# Designing a nanobody against a HicB-like antitoxin

The target was a HicB-like antitoxin domain-containing protein from Lactobacillales.

Target sequence: MNPITKIWRRKMKKRLVVYPAIFDDSENKKGVYSVEFPDVPDALTYGNSLAEALDRAPEALGLSLYELENLPDPSDINDIRKKNPQAIVNLVSVDLEKIRLTVKVPYVRKNTTLPADIAQQAEERNINFSETLLEGLKQKLKP

Starting nanobody, numbered sequentially along the chain: DVQLVESGGGLVQPGGSLRLSCAASESIAGIKNLAWYRQGPGEQRELVAVINILLGTQYADSVKGRFTISRDNAKNMVYLLMSNLRPEDTAVYYCNRGSRYPWGQGTQVTVSS

Predicted structure:
Amino acid sequence: MNPITKIWRRKMKKRLVVYPAIFDDSENKKGVYSVEFPDVPDALTYGNSLAEALDRAPEALGLSLYELENLPDPSDINDIRKKNPQAIVNLVSVDLEKIRLTVKVPYVRKNTTLPADIAQQAEERNINFSETLLEGLKQKLKP
Amino acid sequence: DVQLVESGGGLVQPGGSLRLSCAASESIAGIKNLAWYRQGPGEQRELVAVINILLGTQYADSVKGRFTISRDNAKNMVYLLMSNLRPEDTAVYYCNRGSRYPWGQGTQVTVSS
């Protein structure tokens, strides 16, 4: 592995964004906060304390935005505060490139059965069953 | 807009188990955050569990260790497996992608002796 390549990857781009978030415990037990973003309706998390909610908010925001080519315009935080006088409204920032690099696609275990002769031939050729299944499913899931 | 329909509620004895289902009208593969909420008699709706692809699962302290949220993108389903149920878990349960989205009818869970 080339050490220069590792250095280049660490110094590549940042993609910082900032959006107002609403921290609201009115629909939960006191001190349990849901976190929502008016401009990013898919961004959702919560915390069992304000500190936990604040800690989790950047990742929830980044998760919802990192794949978007065109980002929504952030609302004015003062307008959001006026509409939500009973909630805590703060700006939340996140680096979308950092999120993109850390996102891992969730995997699930699926058990299946194959004809024995086919399974043996695949094993002899060192074919990765999971990769082969994934490729086949991706092809069938194409529009 | 994606329609989410809850089902699987019922009457169960304390200590029992129940699995709630949430069927989506469209693919949920692109929905990053999905959650279960509940509203007990005379109470406000509360967030119970969240699942997202980065943070995994998150639970209210009142249900941690007893409830499990999961999703099946292939079937467009979200589930809430509830075990060791208590009378205070009695509520209408809703699934949603955030409180700013429209609510479904919910599914009633009643835990009583």
């Amino acid at each position: 592995m080339n050490p220069i390549t590792k250095i280049w990857r660490r110094k590549m781009k940042k993609r910082l964004v900032v959006y107002p978030a609403i921290f609201d415990d009115s629909e939960n037990k006191k001190g349990v906060y849901s976190v929502e973003f008016p401009d990013v309706p898919d961004a959702l998390t919560y915390g069992n304390s304000l500190a936990e909610a604040l800690d989790r908010a950047p990742e929830a925001l980044g998760l919802s935005l990192y794949e978007l080519e065109n980002l929504p315009d952030p609302s004015d935080i003062n307008d959001i505060r006026k509409k939500n006088p009973q909630a805590i409204v703060n700006l939340v920032s996140v680096d979308l490139e950092k999120i993109r690099l850390t996102v891992k696609v969730p995997y699930v275990r699926k058990n299946t059965t194959l004809p024995a002769d086919i399974a043996q031939q695949a094993e002899e050729r060192n074919i990765n069953f999971s990769e082969t299944l994934l490729e086949g499913l991706k092809q069938k899931l194409k529009p | 807009d994606v329609q989410l329909v809850e089902s699987g509620g019922g009457l169960v004895q304390p200590g029992g188990s129940l699995r709630l289902s949430c069927a989506a009208s469209e693919s949920i593969a692109g929905i990053k955050n999905l959650a279960w909420y509940r509203q007990g008699p005379g109470e406000q709706r509360e967030l119970v569990a969240v699942i997202n692809i980065l943070l995994g699962t998150q639970y209210a302290d009142s249900v941690k260790g007893r409830f499990t949220i999961s999703r099946d993108n292939a079937k467009n389903m979200v589930y809430l497996l509830m075990s060791n149920l208590r009378p205070e878990d009695t509520a209408v349960y809703y699934c949603n992608r955030g409180s700013r989205y429209p609510w479904g009818q919910g599914t009633q869970v009643t835990v009583s002796s």

Every structure described here, and every gain, loss or tie in binding, was computed rather than measured.

## CDR1 and the base of CDR3

Round 1 made the change N33F in the binder's CDR1. The starting design had no reliable docking position, so N33 had no assignable contacts. The N33F variant was predicted to bind the target far better. F33 lay against the target's A43, L44, A60 and L63, a nonpolar patch that probably suited an aromatic ring better than a polar amide. This design became the baseline.

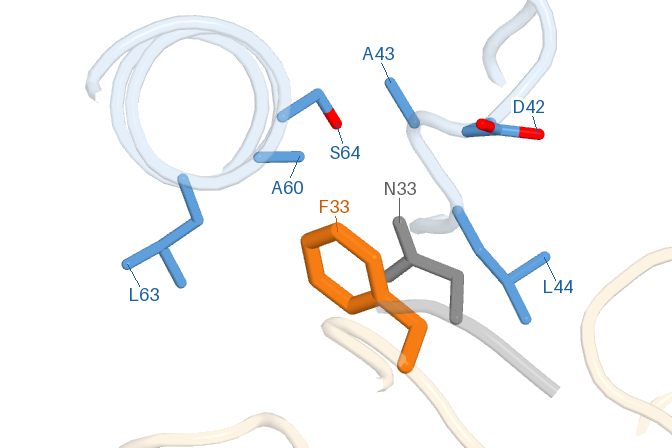
N33F beside target residues D42, A43, L44, A60, L63 and S64, with the old side chain in gray, the new one in orange and the target's residues in blue. Each close-up shows one of several predicted models, with close polar atoms joined by dashes; the discussion ignores those that don't recur across predictions.

Round 2 tested R97Y in CDR3, where the arginine only grazed the target's L44. Set against the baseline, the variant's predicted binding was far inferior. The complex no longer settled into a convincing arrangement. So faint a contact did not explain the loss, though R97 may have helped shape its own loop. It was retained.

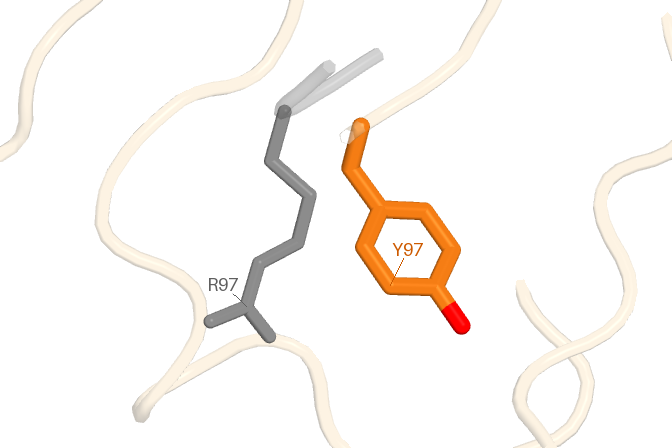
R97Y, with no target residue close enough to be drawn.

Round 3 tried A35G at the end of CDR1, where the alanine also brushed the target's L44. Introducing A35G left predicted binding about the same. G35 remained at the fringe of L44, and the binder's Y101 gained packing against the target's D42. The methyl group apparently contributed little, and the baseline kept A35.

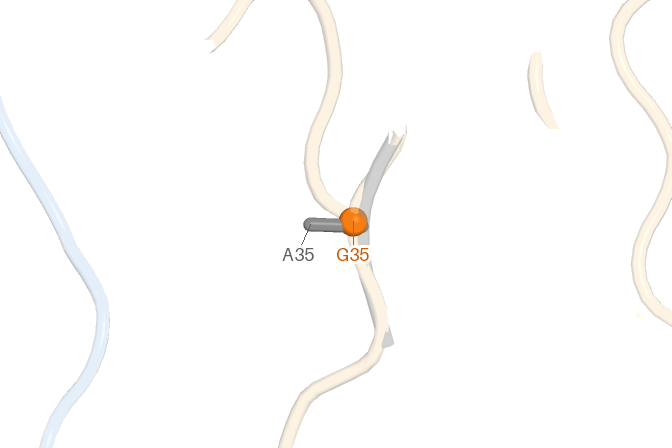
A35G, with the old binder laid onto the new pose and no target residue near enough to show.

Round 4 made G98Y in CDR3, replacing a glycine in marginal contact with the target's L44. The modeling suggested that G98Y greatly loosened binding. No dependable binding mode emerged. There may have been no room for a large side chain, or the loop may have needed glycine's backbone freedom. G98 stayed.

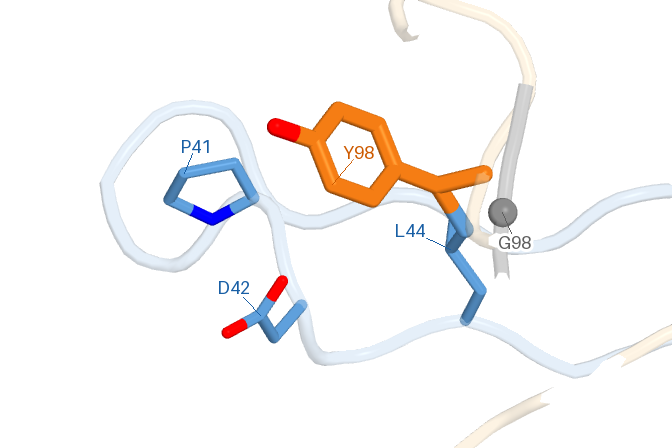
G98Y with target residues P41, D42 and L44.

Round 5 returned to the binder's R97, at the edge of the target's L44, with R97L. With this change in place, the binder was expected to bind far worse. It again lacked a well-defined position on the target. Neither an aromatic nor an aliphatic residue had stood in for arginine, hinting that its charge or length mattered. The change was dropped.

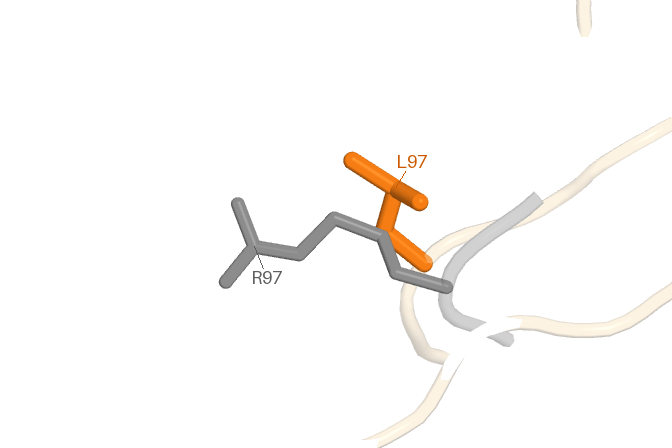
R97L, with no target residue within drawing range.

## The CDR2 strand and turn

Round 6 tested Q58S. The binder's Q58 hydrogen-bonded to the target's T45 and the backbone of Y46, and rested against Y46 and R56. Under Q58S, the modeled interface became weaker. S58 kept only the packing on the target's R56. Serine was presumably too short to reach glutamine's hydrogen-bonding partners, and Q58 was kept.

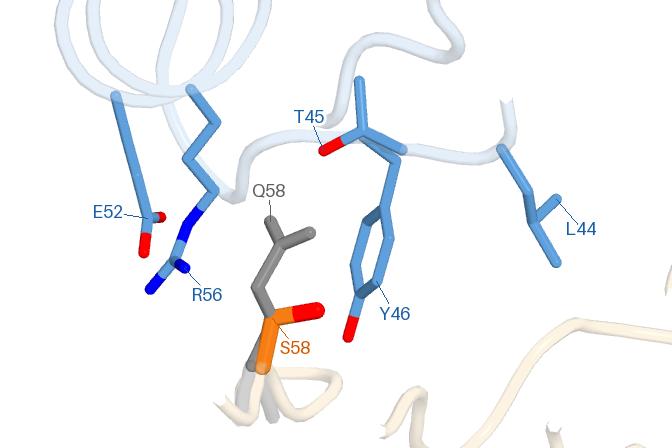
Q58S with target residues L44, T45, Y46, E52 and R56.

Round 7 made Y59P next door, where the binder's backbone hydrogen-bonded to the target's Y46 and N48. The Y59P variant was predicted to bind worse. P59 held the bond to Y46 but lost the one to N48. The binder's Q58 gained a backbone bond to the target's Y46, while its Q44 left the target's E27. Proline lacks an amide hydrogen and restricts the chain, which likely suited this backbone pairing poorly. Y59 remained.

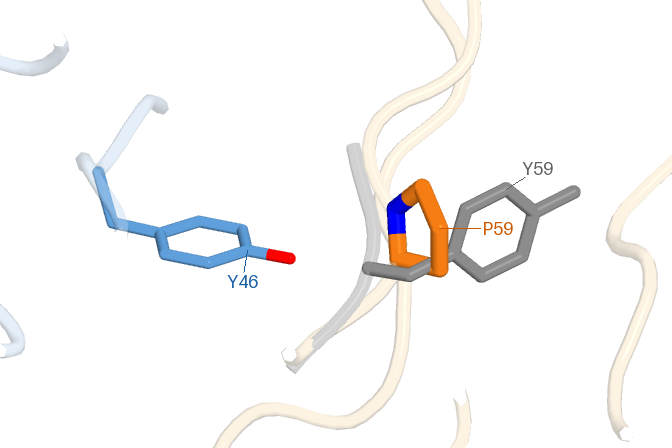
Y59P beside the target's Y46, with the old binder laid onto the new pose.

Round 8 tried G56N at a binder glycine with no lasting target contact. Compared with the baseline, its computed binding was superior. N56 hydrogen-bonded to the target's E59 and K138. The binder's N52 also gained a bond to E59, and its L55 settled against the target's L134, although its Q44 lost contact with the target's E27. A small polar side chain probably helped secure the turn against this charged surface. The baseline now carried N33F+G56N.

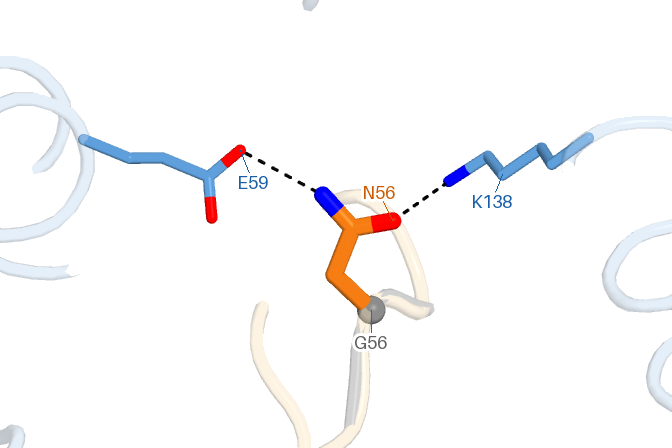
G56N with target residues E59 and K138, the old binder overlaid on the new pose.

## CDR2 and the neighboring loops

Round 9 applied R97L to this new baseline, in which the binder's R97 still only skimmed the target's L44. Introducing R97L lowered predicted binding, though less severely than before. L97 made no persistent contact, while the binder's L54 gained packing on the target's E59. The extra CDR2 bonds may have cushioned the loss, but the contacts still did not explain the preference for arginine. R97 stayed.

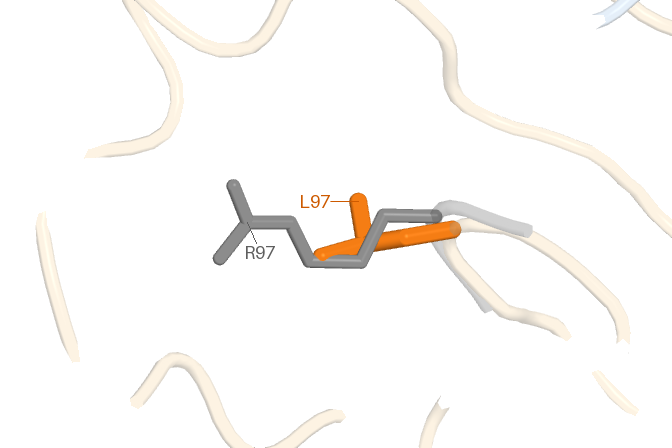
R97L on the updated baseline, with no target residue close enough to appear.

Round 10 made L54I in CDR2. The leucine lay against the target's L63, T102 and V103, and its backbone hydrogen-bonded to K138. The modeled complex suggested that L54I tightened binding. I54 kept the V103 contact and the K138 bond but gave up L63 and T102, so added contacts could not account for the gain. Isoleucine's branching near the backbone may have fitted the turn better. The baseline became N33F+G56N+L54I.

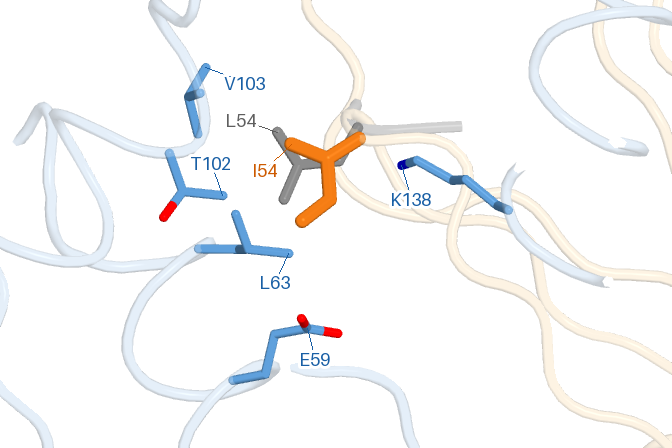
L54I with target residues E59, L63, T102, V103 and K138.

Round 11 tested Q58D, replacing the binder glutamine that bonded to the target's T45 and Y46 and leaned on its R56. With Q58D in place, the binder was expected to bind far worse. D58 packed and formed a salt bridge with the target's R56, but it lost T45 and Y46 and sat near the like-charged E52. Elsewhere, the binder's K64 paired with the target's E52, and its L55 touched the target's E131. Like serine, aspartate probably lacked the necessary reach, and repulsion may have added to the cost despite the new salt bridges. Q58 was retained.

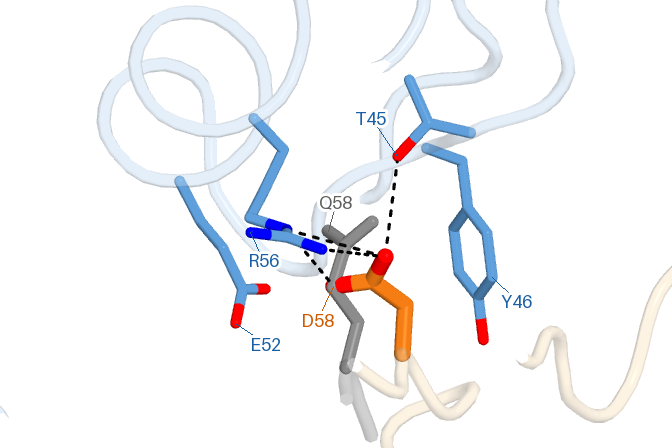
Q58D with target residues T45, Y46, E52 and R56.

Round 12 tried N56S at the binder asparagine that bonded to the target's E59 and K138. Under N56S, the predicted interface became neither stronger nor weaker. S56 hydrogen-bonded to the target's R56 instead. With several charged partners nearby, either small polar residue could apparently find one. The baseline kept N56.

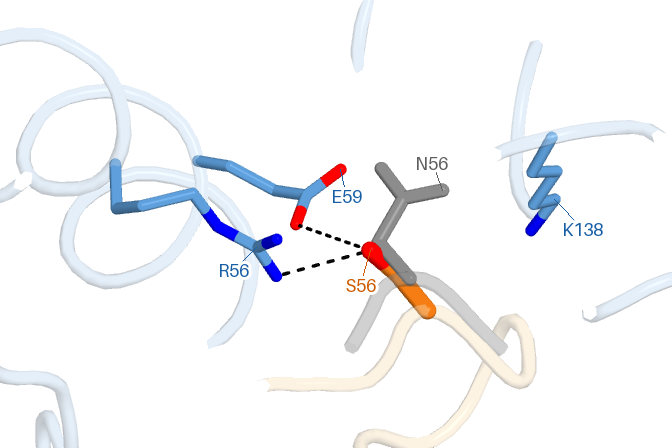
N56S with target residues R56, E59 and K138.

Round 13 made G98M at the CDR3 glycine lying just within reach of the target's L44. The G98M variant was predicted to bind far worse. M98 packed against L44, but the binder's F33 lost its hold on the target's D42, A43 and L44. Methionine seemed to crowd out the aromatic anchor, which also supported a lack of space as the explanation for the tyrosine result. G98 remained.

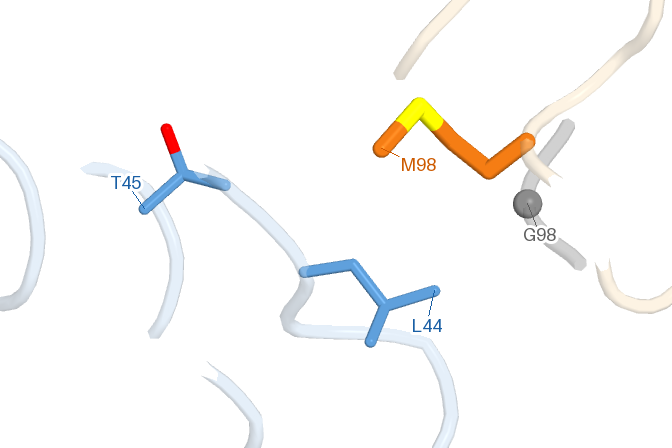
G98M with target residues L44 and T45.

Round 14 tested I54Y. The binder's I54 rested on the target's V103 and bonded through its backbone to K138. Against the baseline, the variant's computed binding was far inferior. Y54 touched the target's L63, V103, K104 and V105 and hydrogen-bonded to Y66, but the binder shifted and the K138 bond disappeared. The binder's K32, F33 and N52 also lost their respective contacts with the target's Y66, D42 and E59. The ring was probably too large to fit without displacing its neighbors, and I54 was kept.

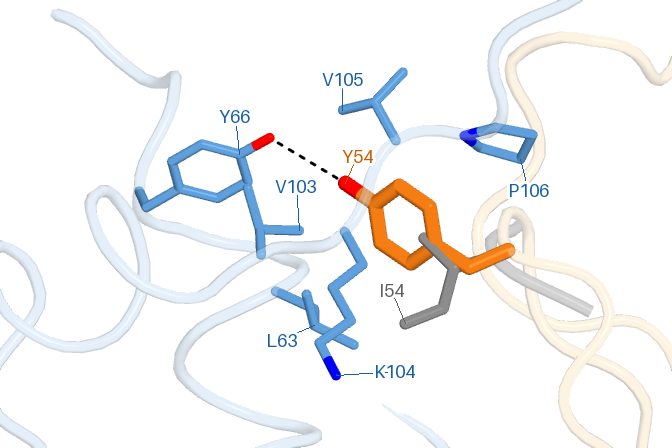
I54Y with target residues L63, Y66, V103, K104, V105 and P106, the old binder superimposed on the new pose.

Round 15 made K32W in CDR1, where the lysine lay along the target's Y66 and formed a salt bridge with E67. Introducing K32W sharply lowered predicted binding. No trustworthy docked structure resulted. Tryptophan could not replace the charge pairing, and its bulk may have disturbed the adjacent F33. The change was discarded.

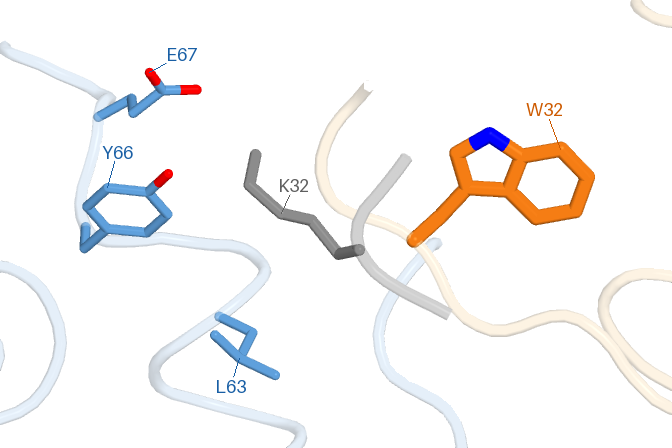
K32W with target residues L63, Y66 and E67.

## The assembled interface

The best design overall carried N33F+G56N+L54I. It had a confidently modeled interface and was predicted to bind far better than the starting nanobody.

Final sequence: DVQLVESGGGLVQPGGSLRLSCAASESIAGIKFLAWYRQGPGEQRELVAVINIILNTQYADSVKGRFTISRDNAKNMVYLLMSNLRPEDTAVYYCNRGSRYPWGQGTQVTVSS

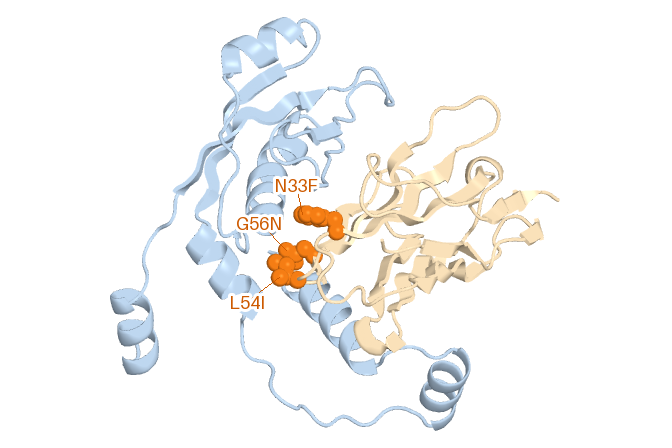
The whole final complex, with the target in pale blue, the binder in pale orange and the side chains that differ from the start as orange spheres.

## What the target wants from a binder

The predictions favored a hydrophobic anchor at binder position 33, where phenylalanine covered the target's A43, L44, A60 and L63. Beside it, they favored lysine at 32, paired with the target's E67.

CDR2 carried much of the remaining interface. The models preferred a compact, branched hydrophobic residue at binder position 54, against the target's V103, and a small hydrogen-bonding residue at 56, either asparagine or serine. Position 58 did best with glutamine, long and neutral, reaching the target's T45 and Y46. Position 59 appeared to need a backbone free to bond with the target's Y46 and N48.

In CDR3, the predictions favored glycine at 98 and arginine at 97, although neither made much direct contact. The binder's R100 and Y101 engaged the target's D42 but were never varied.

The models disfavored bulky aromatics at binder positions 32 and 54, large side chains at 98, tyrosine or leucine at 97, short or acidic residues at 58, and proline at 59. New contacts tended to be a poor bargain when they displaced the F33 anchor or cost CDR2 its hydrogen bonds.